A glutamate lies amid the strands that form this binding site, with valines and aspartates around it. The target is a putative polyhydroxyalkanoic acid system protein from Candidatus Accumulibacter, possibly a single domain of it, and the binder is a nanobody. All structures and outcomes here are computational predictions from a model, not measured in any experiment.

Target sequence: MSDISIRRQHGKTRAEARASAEHMASELQDEFDLDYVWDGDVMTFKRPGIVGELVLDKQEVTLDISLGLMLFALKPTIEREAHRFFDENFPA

Starting nanobody, the initial running best: DVQLQASGGGSVQAGGSLRLSCVASQNVLGFFKTGWYRQVPGSQRERVALIRGDRPSYAGSVEGRFTISRDNAKNSIYLQMNNLKPEDSAVYYCRALGEDIYWGQGTQVTVSS

A model of the two together, with the target as the first chain:
Amino acid sequence: MSDISIRRQHGKTRAEARASAEHMASELQDEFDLDYVWDGDVMTFKRPGIVGELVLDKQEVTLDISLGLMLFALKPTIEREAHRFFDENFPA
Amino acid sequence: DVQLQASGGGSVQAGGSLRLSCVASQNVLGFFKTGWYRQVPGSQRERVALIRGDRPSYAGSVEGRFTISRDNAKNSIYLQMNNLKPEDSAVYYCRALGEDIYWGQGTQVTVSS
Repeated sequence: MSDISIRRQHGKTRAEARASAEHMASELQDEFDLDYVWDGDVMTFKRPGIVGELVLDKQEVTLDISLGLMLFALKPTIEREAHRFFDENFPA
Repeated sequence: DVQLQASGGGSVQAGGSLRLSCVASQNVLGFFKTGWYRQVPGSQRERVALIRGDRPSYAGSVEGRFTISRDNAKNSIYLQMNNLKPEDSAVYYCRALGEDIYWGQGTQVTVSS
């Protein structure tokens, strides 16, 4: 199981959902120095200590993040930031 | 290090069925988000089906025709592919997301009309 899992209905077109995910990815890259890559409608991202993916479905977006041992103590902080980015880019 | 080995590809006529298998070298698939991607030469690789815990998800093009499942006793995930169409022809890859991203070798699926 991932350490952090967020699921949300997005109500967007595929193009809009893709654009929101790219914006969130750019913010995460800037703040956490993550590299990311797309395979169709799935974005995977990683850096030492963090591995995750974002899946874009028709009406739902899912974010899963796994943390390495060195970053696990920061889980509450990382989870709070992940929710904040998600709320900004995929508002309910 | 997790090794993934995919198998079960082959040739089948349209309307037929195939079952793909992916075996992990370690008993980790119950903890990882796992699934199947496919790629046609000259195109981007695309998601087919993923499973996390007991919750599967599918690409729209295969929903209702394909079923992903996991057998923890055999360290395996499966993709049951029914009502196959020529556009399902591709190399199919299994993938696991754990502490790193693990890819298996591809297995070719060819559907003839």

Numbering is sequential along each chain, without an antibody scheme. Mutations are always in the binder, and the residues it contacts are the target's.

What follows from arginine in place of Phe31, isoleucine in place of Asp100 and proline in place of Ile101? Phe31 shares a backbone hydrogen bond with the target's Met1, while in CDR3 Asp100 pairs with Lys46 and Ile101 rests against Thr44 and Val51.

Result: The variant ranks far worse and cannot be placed reliably. Losing a salt bridge or constraining the backbone with proline could each contribute.

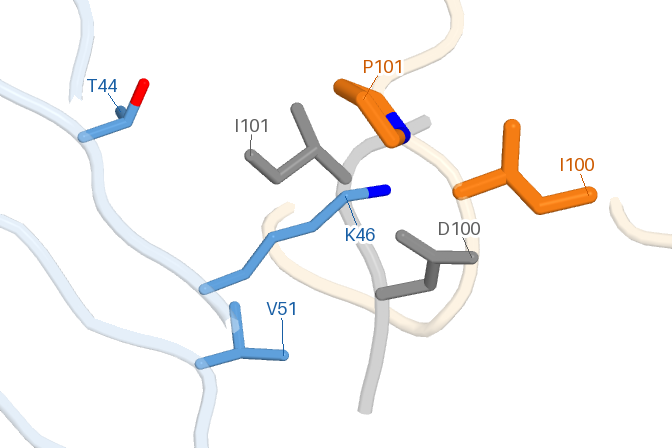
Isoleucine in place of Asp100 and proline in place of Ile101, laid onto the earlier pose near Thr44, Lys46 and Val51, with old side chains gray, new ones orange and target residues blue. These views use one predicted model apiece and draw its polar contacts as dashes; the text counts only contacts that most of the models share.

How does CDR2 take valine in place of Leu50 and aspartate in place of Ser57? Leu50 grazes the target's Glu53 and Val55, and Ser57 its Asp57.

Result: The calculation disfavors the pair and finds no dependable pose. The new aspartate may repel the target's.

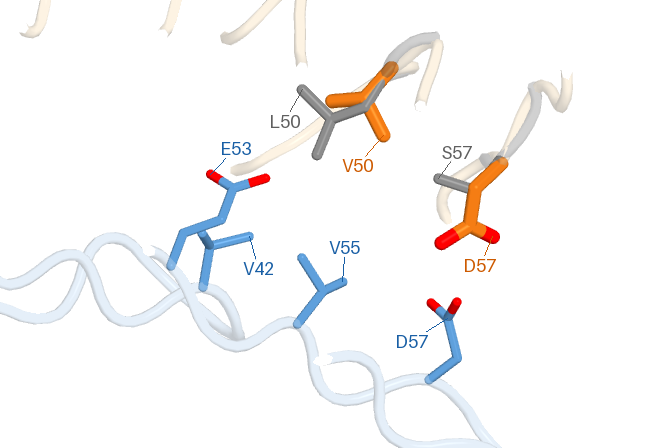
Valine in place of Leu50 and aspartate in place of Ser57, on the earlier pose near Glu53, Val55 and Asp57.

What about alanine in place of Phe32, which brushes the target's Met1, and glutamate in place of Leu50, beside Glu53 and Val55?

Result: This is predicted to impair binding, and the pose is uncertain. An acid so near Glu53 is a plausible cause.

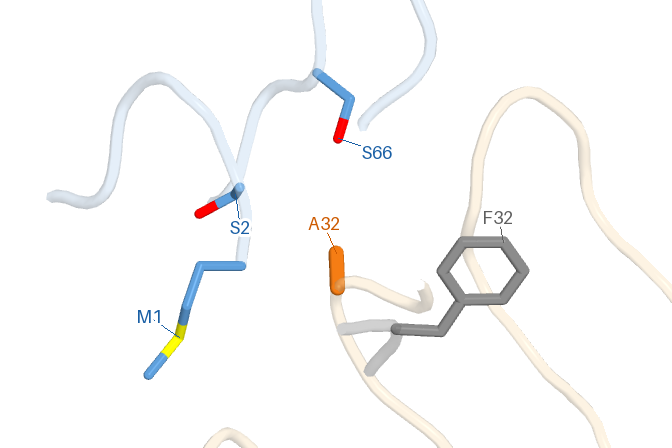
Alanine in place of Phe32, on the earlier pose near Met1, Ser2 and Ser66.

What happens with serine in place of Lys33 in CDR1 and leucine in place of Arg52 in CDR2? Lys33 forms salt bridges with the target's Glu53 and Asp64. Arg52 pairs with Asp64 and hydrogen-bonds to Ser5, but lies near the positive Arg7.

Result: The variant is predicted to improve binding greatly and becomes the running best. Ser33 hydrogen-bonds to Glu53, Leu52 leans on Asp64, and the binder's Phe32 gains Val51, Gly52 and Asp64. Shorter, neutral side chains probably allow a closer fit and ease repulsion from Arg7, outweighing the lost salt bridges.

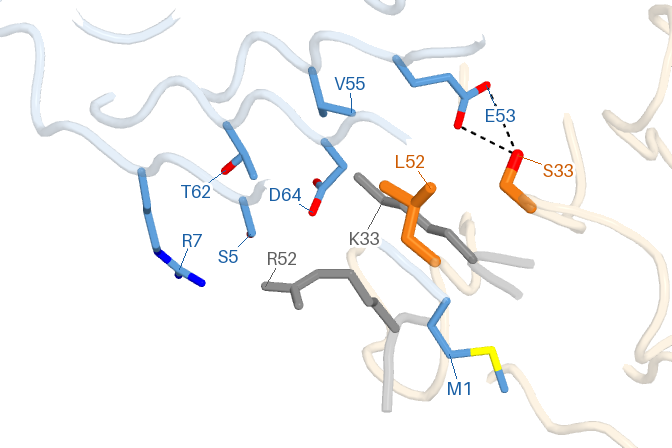
Serine in place of Lys33 and leucine in place of Arg52, with Arg7, Glu53 and Asp64.

Where do threonine in place of Phe32, phenylalanine in place of Leu97 and valine in place of Ile101 lead? Phe32 covers the target's Val51, Gly52 and Asp64 through Ser66; Leu97 touches Thr44, Val51 and Glu53; Ile101 touches Thr44.

Result: The set is predicted to be tolerated, with no real gain, and is left behind. Thr32 hydrogen-bonds to Ser66 and Phe97 adds Gly52, but Val101 hardly reaches Thr44. Gains and losses may cancel.

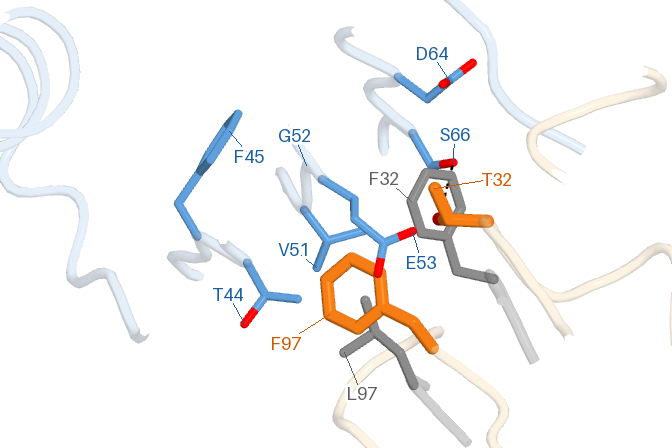
Threonine in place of Phe32 and phenylalanine in place of Leu97, with Val51, Gly52, Asp64 and Ser66.

What of arginine in place of that same Phe32, with aspartate in place of Arg55, which sits near the target's Arg7?

Result: These mutations are predicted to be very damaging. Asp55 does form a salt bridge with Arg7, but Arg32 lies against Met1 and Ser2 and hydrogen-bonds to Ser66. Abandoning the patch around Val51 may cost more than the charge pair returns.

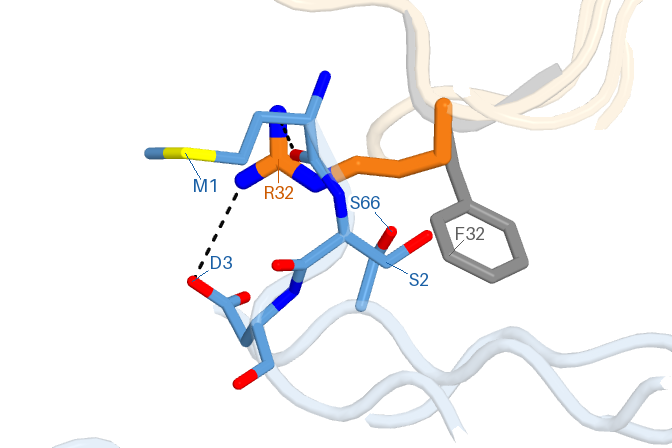
Arginine in place of Phe32, with the old binder laid onto the new pose near Met1, Ser2 and Ser66.

How do phenylalanine in place of Leu50 and lysine in place of Arg55 fare? Leu50 skims the target's Val42, Glu53 and Val55, and Arg55 still neighbors Arg7.

Result: They rank far worse, with no trustworthy pose. The ring may be too bulky, but no contacts are available to check this.

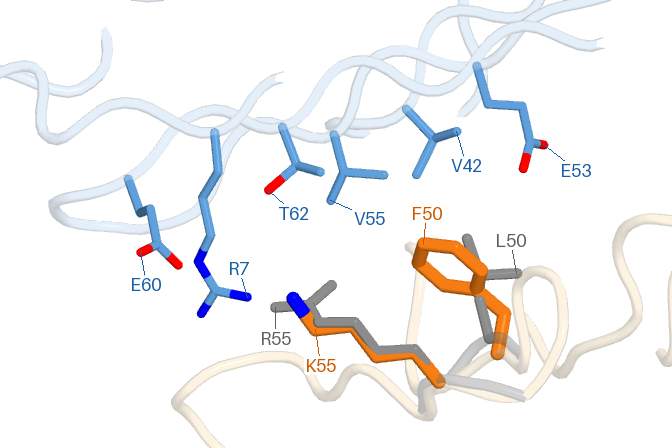
Phenylalanine in place of Leu50 and lysine in place of Arg55, on the earlier pose near Arg7, Val42 and Val55.

What comes of histidine in place of Gly53 and serine in place of Glu99? These CDR2 and CDR3 residues only graze the target's Met1 and Lys46, respectively.

Result: The calculation favors this variant, the new running best. His53 settles against Met1, Ser2 and Asp64, hydrogen-bonding to the latter two, while Ser99 brushes Val51. Histidine seems to fill a vacant polar spot, although removing an acid may also help.

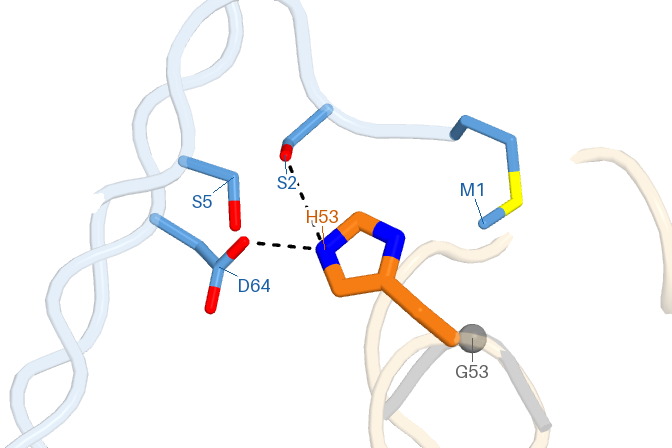
Histidine in place of Gly53, with the old binder laid onto the new pose near Met1, Ser2 and Asp64.

What now of threonine in place of Phe32, leucine in place of Ser57 and phenylalanine in place of Leu97? Phe32 touches the target's Met1, Ser2, Val51, Asp64 and Ser66; Ser57 hydrogen-bonds to Asp57; Leu97 meets Thr44, Val51 and Glu53.

Result: The combination is predicted to be advantageous and becomes the running best. Thr32 hydrogen-bonds to Ser2's backbone, Leu57 lies against Asp57, and Phe97 spans Val51, Gly52, Glu53 and Asp64. The new ring plausibly takes over surface that Phe32 vacates. Thr32 and Phe97 brought no net gain earlier, so the accompanying residues appear to matter.

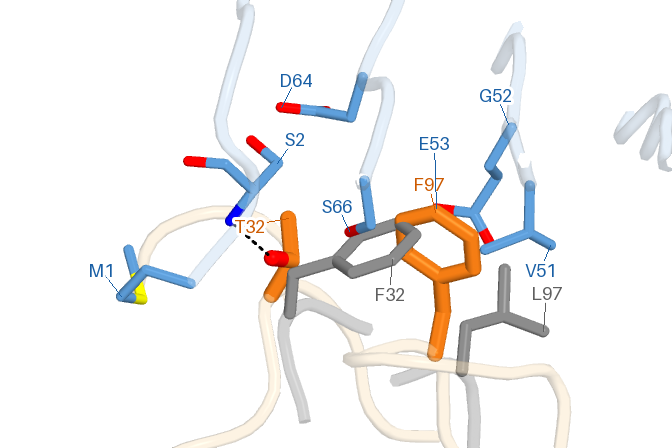
Threonine in place of Phe32 and phenylalanine in place of Leu97, with Ser2, Val51, Gly52, Glu53 and Asp64.

What do glycine in place of Phe31 and methionine in place of His53 do? Phe31 scarcely meets the target's Met1, and His53 now hydrogen-bonds to Ser5 and Asp64.

Result: The calculation strongly disfavors them. Gly31 makes no lasting contact, and Met53 only skims Ser5, Arg7 and Thr62. The lost hydrogen bonds probably matter, and glycine may also loosen CDR1.

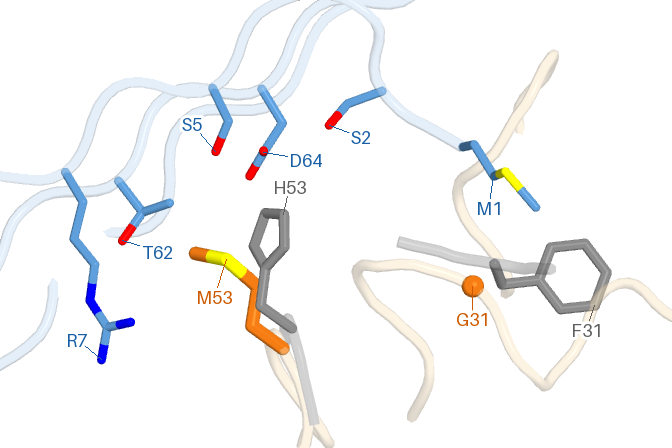
Glycine in place of Phe31 and methionine in place of His53, with Ser5, Arg7 and Asp64.

How does CDR1 respond to isoleucine in place of Leu29 and aspartate in place of Gly30? Leu29 brushes the target's Met1, and Gly30 shares a backbone hydrogen bond with it.

Result: Both together are predicted to be harmless, and the running best stands. The contacts persist, presumably because neither depends much on a side chain.

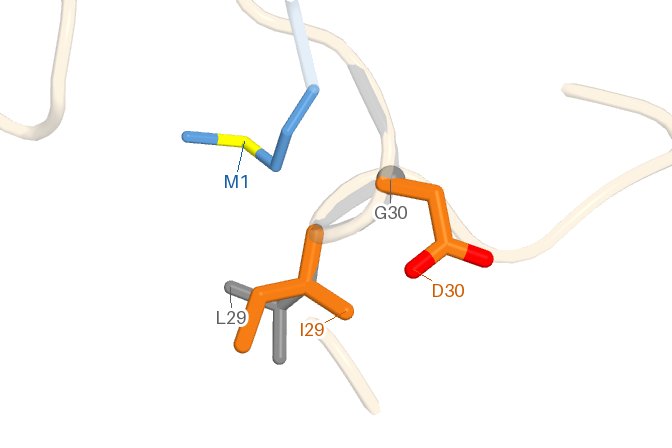
Isoleucine in place of Leu29 and aspartate in place of Gly30, beside Met1.

What about isoleucine in place of Leu52 and leucine in place of Ile101? Leu52 rests against the target's Val55 and Thr62, and Ile101 against Thr44 and Val51.

Result: The variant ranks worse. Ile52 keeps its partners, but Leu101 loses Val51 and the binder's Arg47 loses its salt bridge to Asp57. Branching seems to matter even between isomers.

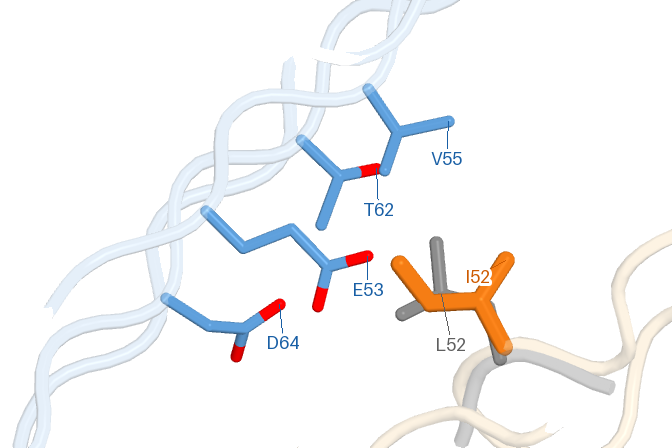
Isoleucine in place of Leu52, with Val55 and Thr62.

What follows from leucine in place of Phe31, at the fringe of the target's Met1, and serine in place of Phe97, which covers Val51 through Glu53 and Asp64?

Result: The pair is predicted to be very harmful. The pose shifts, Leu31 has no stable contact, and Ser97 offers only a hydrogen bond to Glu53. Losing the ring's broad packing is the likely cause.

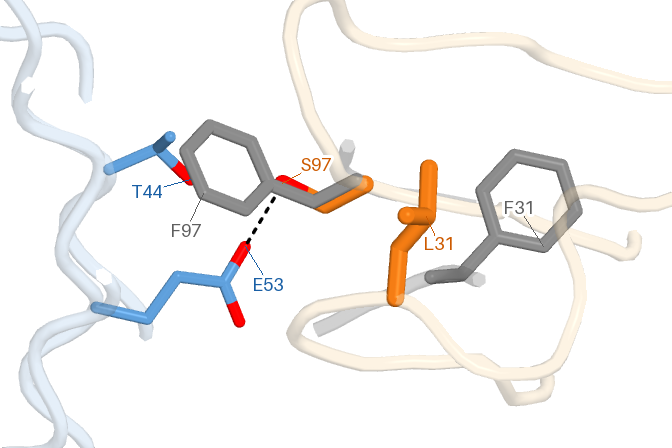
Leucine in place of Phe31 and serine in place of Phe97, with the old binder laid onto the new pose near Thr44 and Glu53.

How about lysine in place of Thr32, which meets the target's Ser2 backbone and Asp64, and methionine in place of that same Phe97?

Result: Binding is predicted to be impaired. Met97 keeps the ring's partners, while Lys32 trades the Ser2 hydrogen bond for a salt bridge to Asp3, and the binder's His53 loses Ser5. Flexible side chains may hold this region less well.

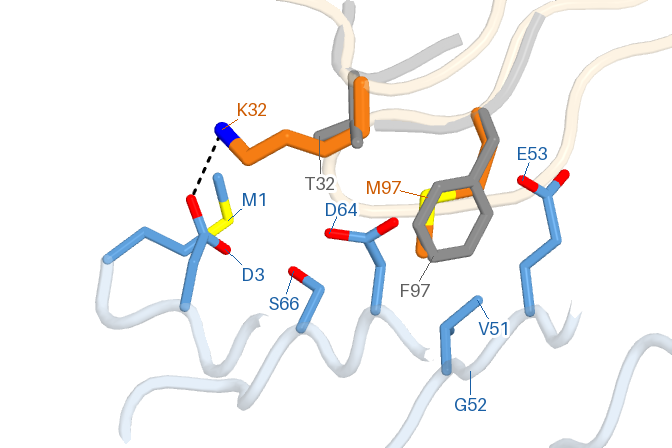
Lysine in place of Thr32 and methionine in place of Phe97, with Asp3, Val51, Glu53 and Asp64.

What happens with isoleucine in place of Ser33, hydrogen-bonded to the target's Glu53, and glutamate in place of Ser99, which grazes Val51 and Ser66?

Result: This ranks far worse. Glu99 stays peripheral, but Ile33 presses against Glu53 and Asp64 without the hydrogen bond, and the binder's Thr32, Arg47 and Leu52 lose packing. A bulky nonpolar group probably suits these carboxylates poorly.

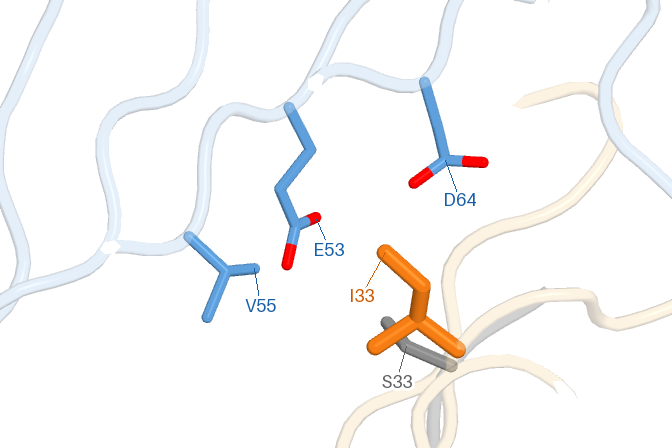
Isoleucine in place of Ser33, with Glu53, Val55 and Asp64.

Where do glutamate in place of Leu52, asparagine in place of Phe97 and lysine in place of Gly98 lead? Leu52 touches the target's Val55 and Thr62, Phe97 covers the patch around Gly52, and Gly98's backbone hydrogen-bonds to Ser66.

Result: The variant is heavily disfavored by the calculation, and no convincing pose emerges. Turning nonpolar contacts polar is a likely cause, though the mutations cannot be separated.

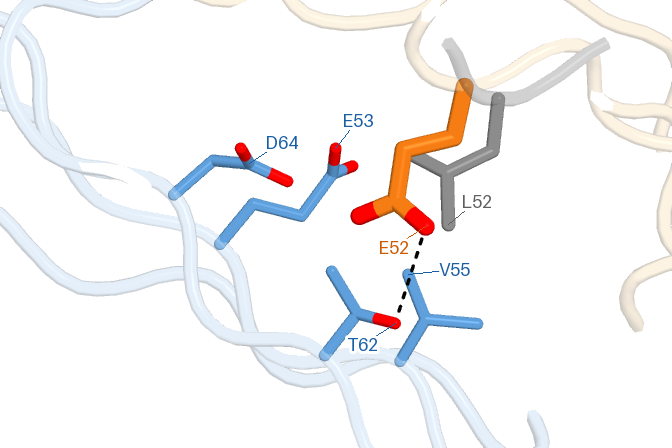
Glutamate in place of Leu52, with Glu53, Val55, Thr62 and Asp64.

What of lysine in place of Leu29, which brushes the target's Met1, and valine in place of Gly30, whose backbone bonds to it?

Result: The ranking is essentially unchanged, and the running best is kept. Both contacts survive, again suggesting that these side chains matter little.

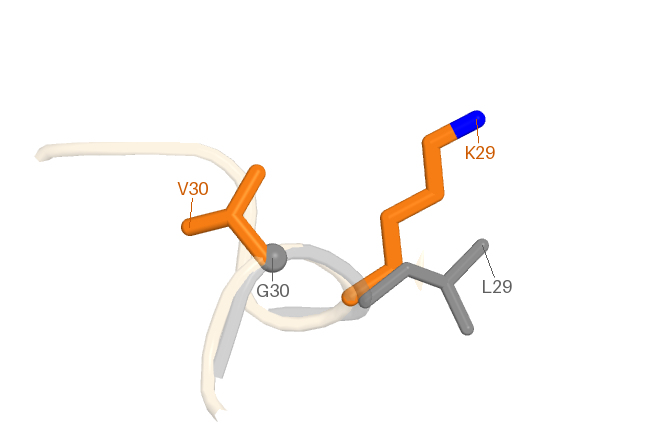
Lysine in place of Leu29 and valine in place of Gly30, with no target residue near enough to draw.

How do alanine in place of Ser33 and glutamate in place of Leu57 fare? Ser33 hydrogen-bonds to the target's Glu53, and Leu57 lies against Asp57.

Result: They are predicted to be highly damaging, leaving the pose unresolved. Alanine lacks the hydroxyl and glutamate brings like charges together, so either could be responsible.

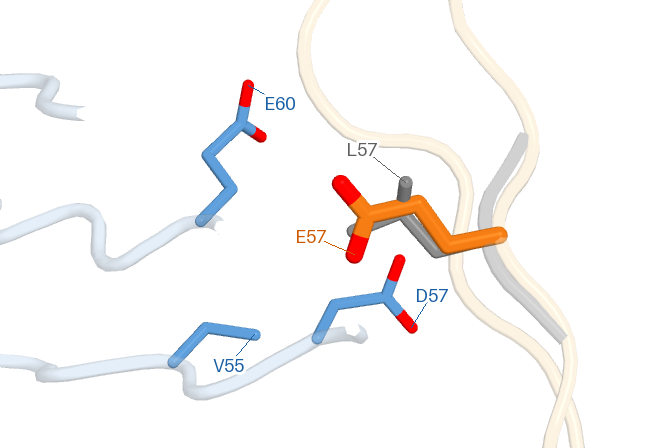
Glutamate in place of Leu57, on the earlier pose near Val55, Asp57 and Glu60.

The best design overall carries Thr32, Ser33, Leu52, His53, Leu57, Phe97 and Ser99. It ranks far better than the start, and its interface is predicted with confidence.

Final sequence: DVQLQASGGGSVQAGGSLRLSCVASQNVLGFTSTGWYRQVPGSQRERVALILHDRPLYAGSVEGRFTISRDNAKNSIYLQMNNLKPEDSAVYYCRAFGSDIYWGQGTQVTVSS

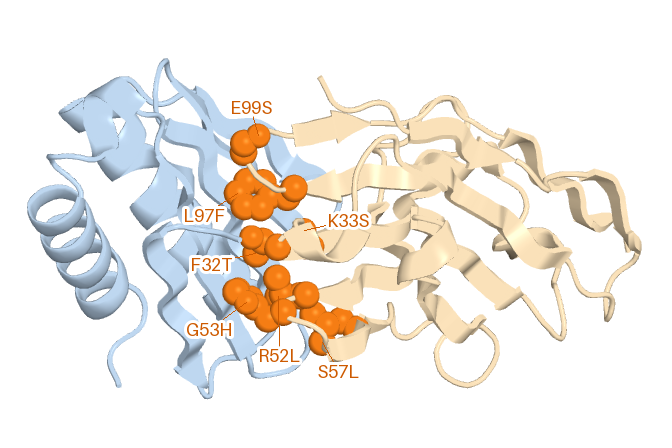
The final complex, target pale blue and binder pale orange, with side chains that differ from the start as orange spheres.

Although mutations were only modelled in groups, the predictions favor a consistent pattern. At the center, small hydroxyl side chains at binder positions 32 and 33 reach the target's Ser2 backbone and Glu53, and histidine at 53 bonds to Ser5 and Asp64. Nonpolar packing comes from an aromatic ring at 97 over Val51 and Gly52, leucines at 50 and 52 against Val55, and isoleucine at 101 against Thr44 and Val51.

The binder retains salt bridges from Arg45 to the target's Asp39, Arg47 to Asp41 and Asp57, Arg55 to Glu60, Glu63 to Lys58, Arg95 to Glu53, and Asp100 to Lys46. Binder positions 29 and 30 appear permissive.

The predictions argue against acids at binder positions 50, 52 and 57, long basic side chains at 32, nonpolar ones at 33 and small polar ones at 97. On this acidic surface, they favor close fit and well-placed hydrogen bonds over simply adding opposite charges.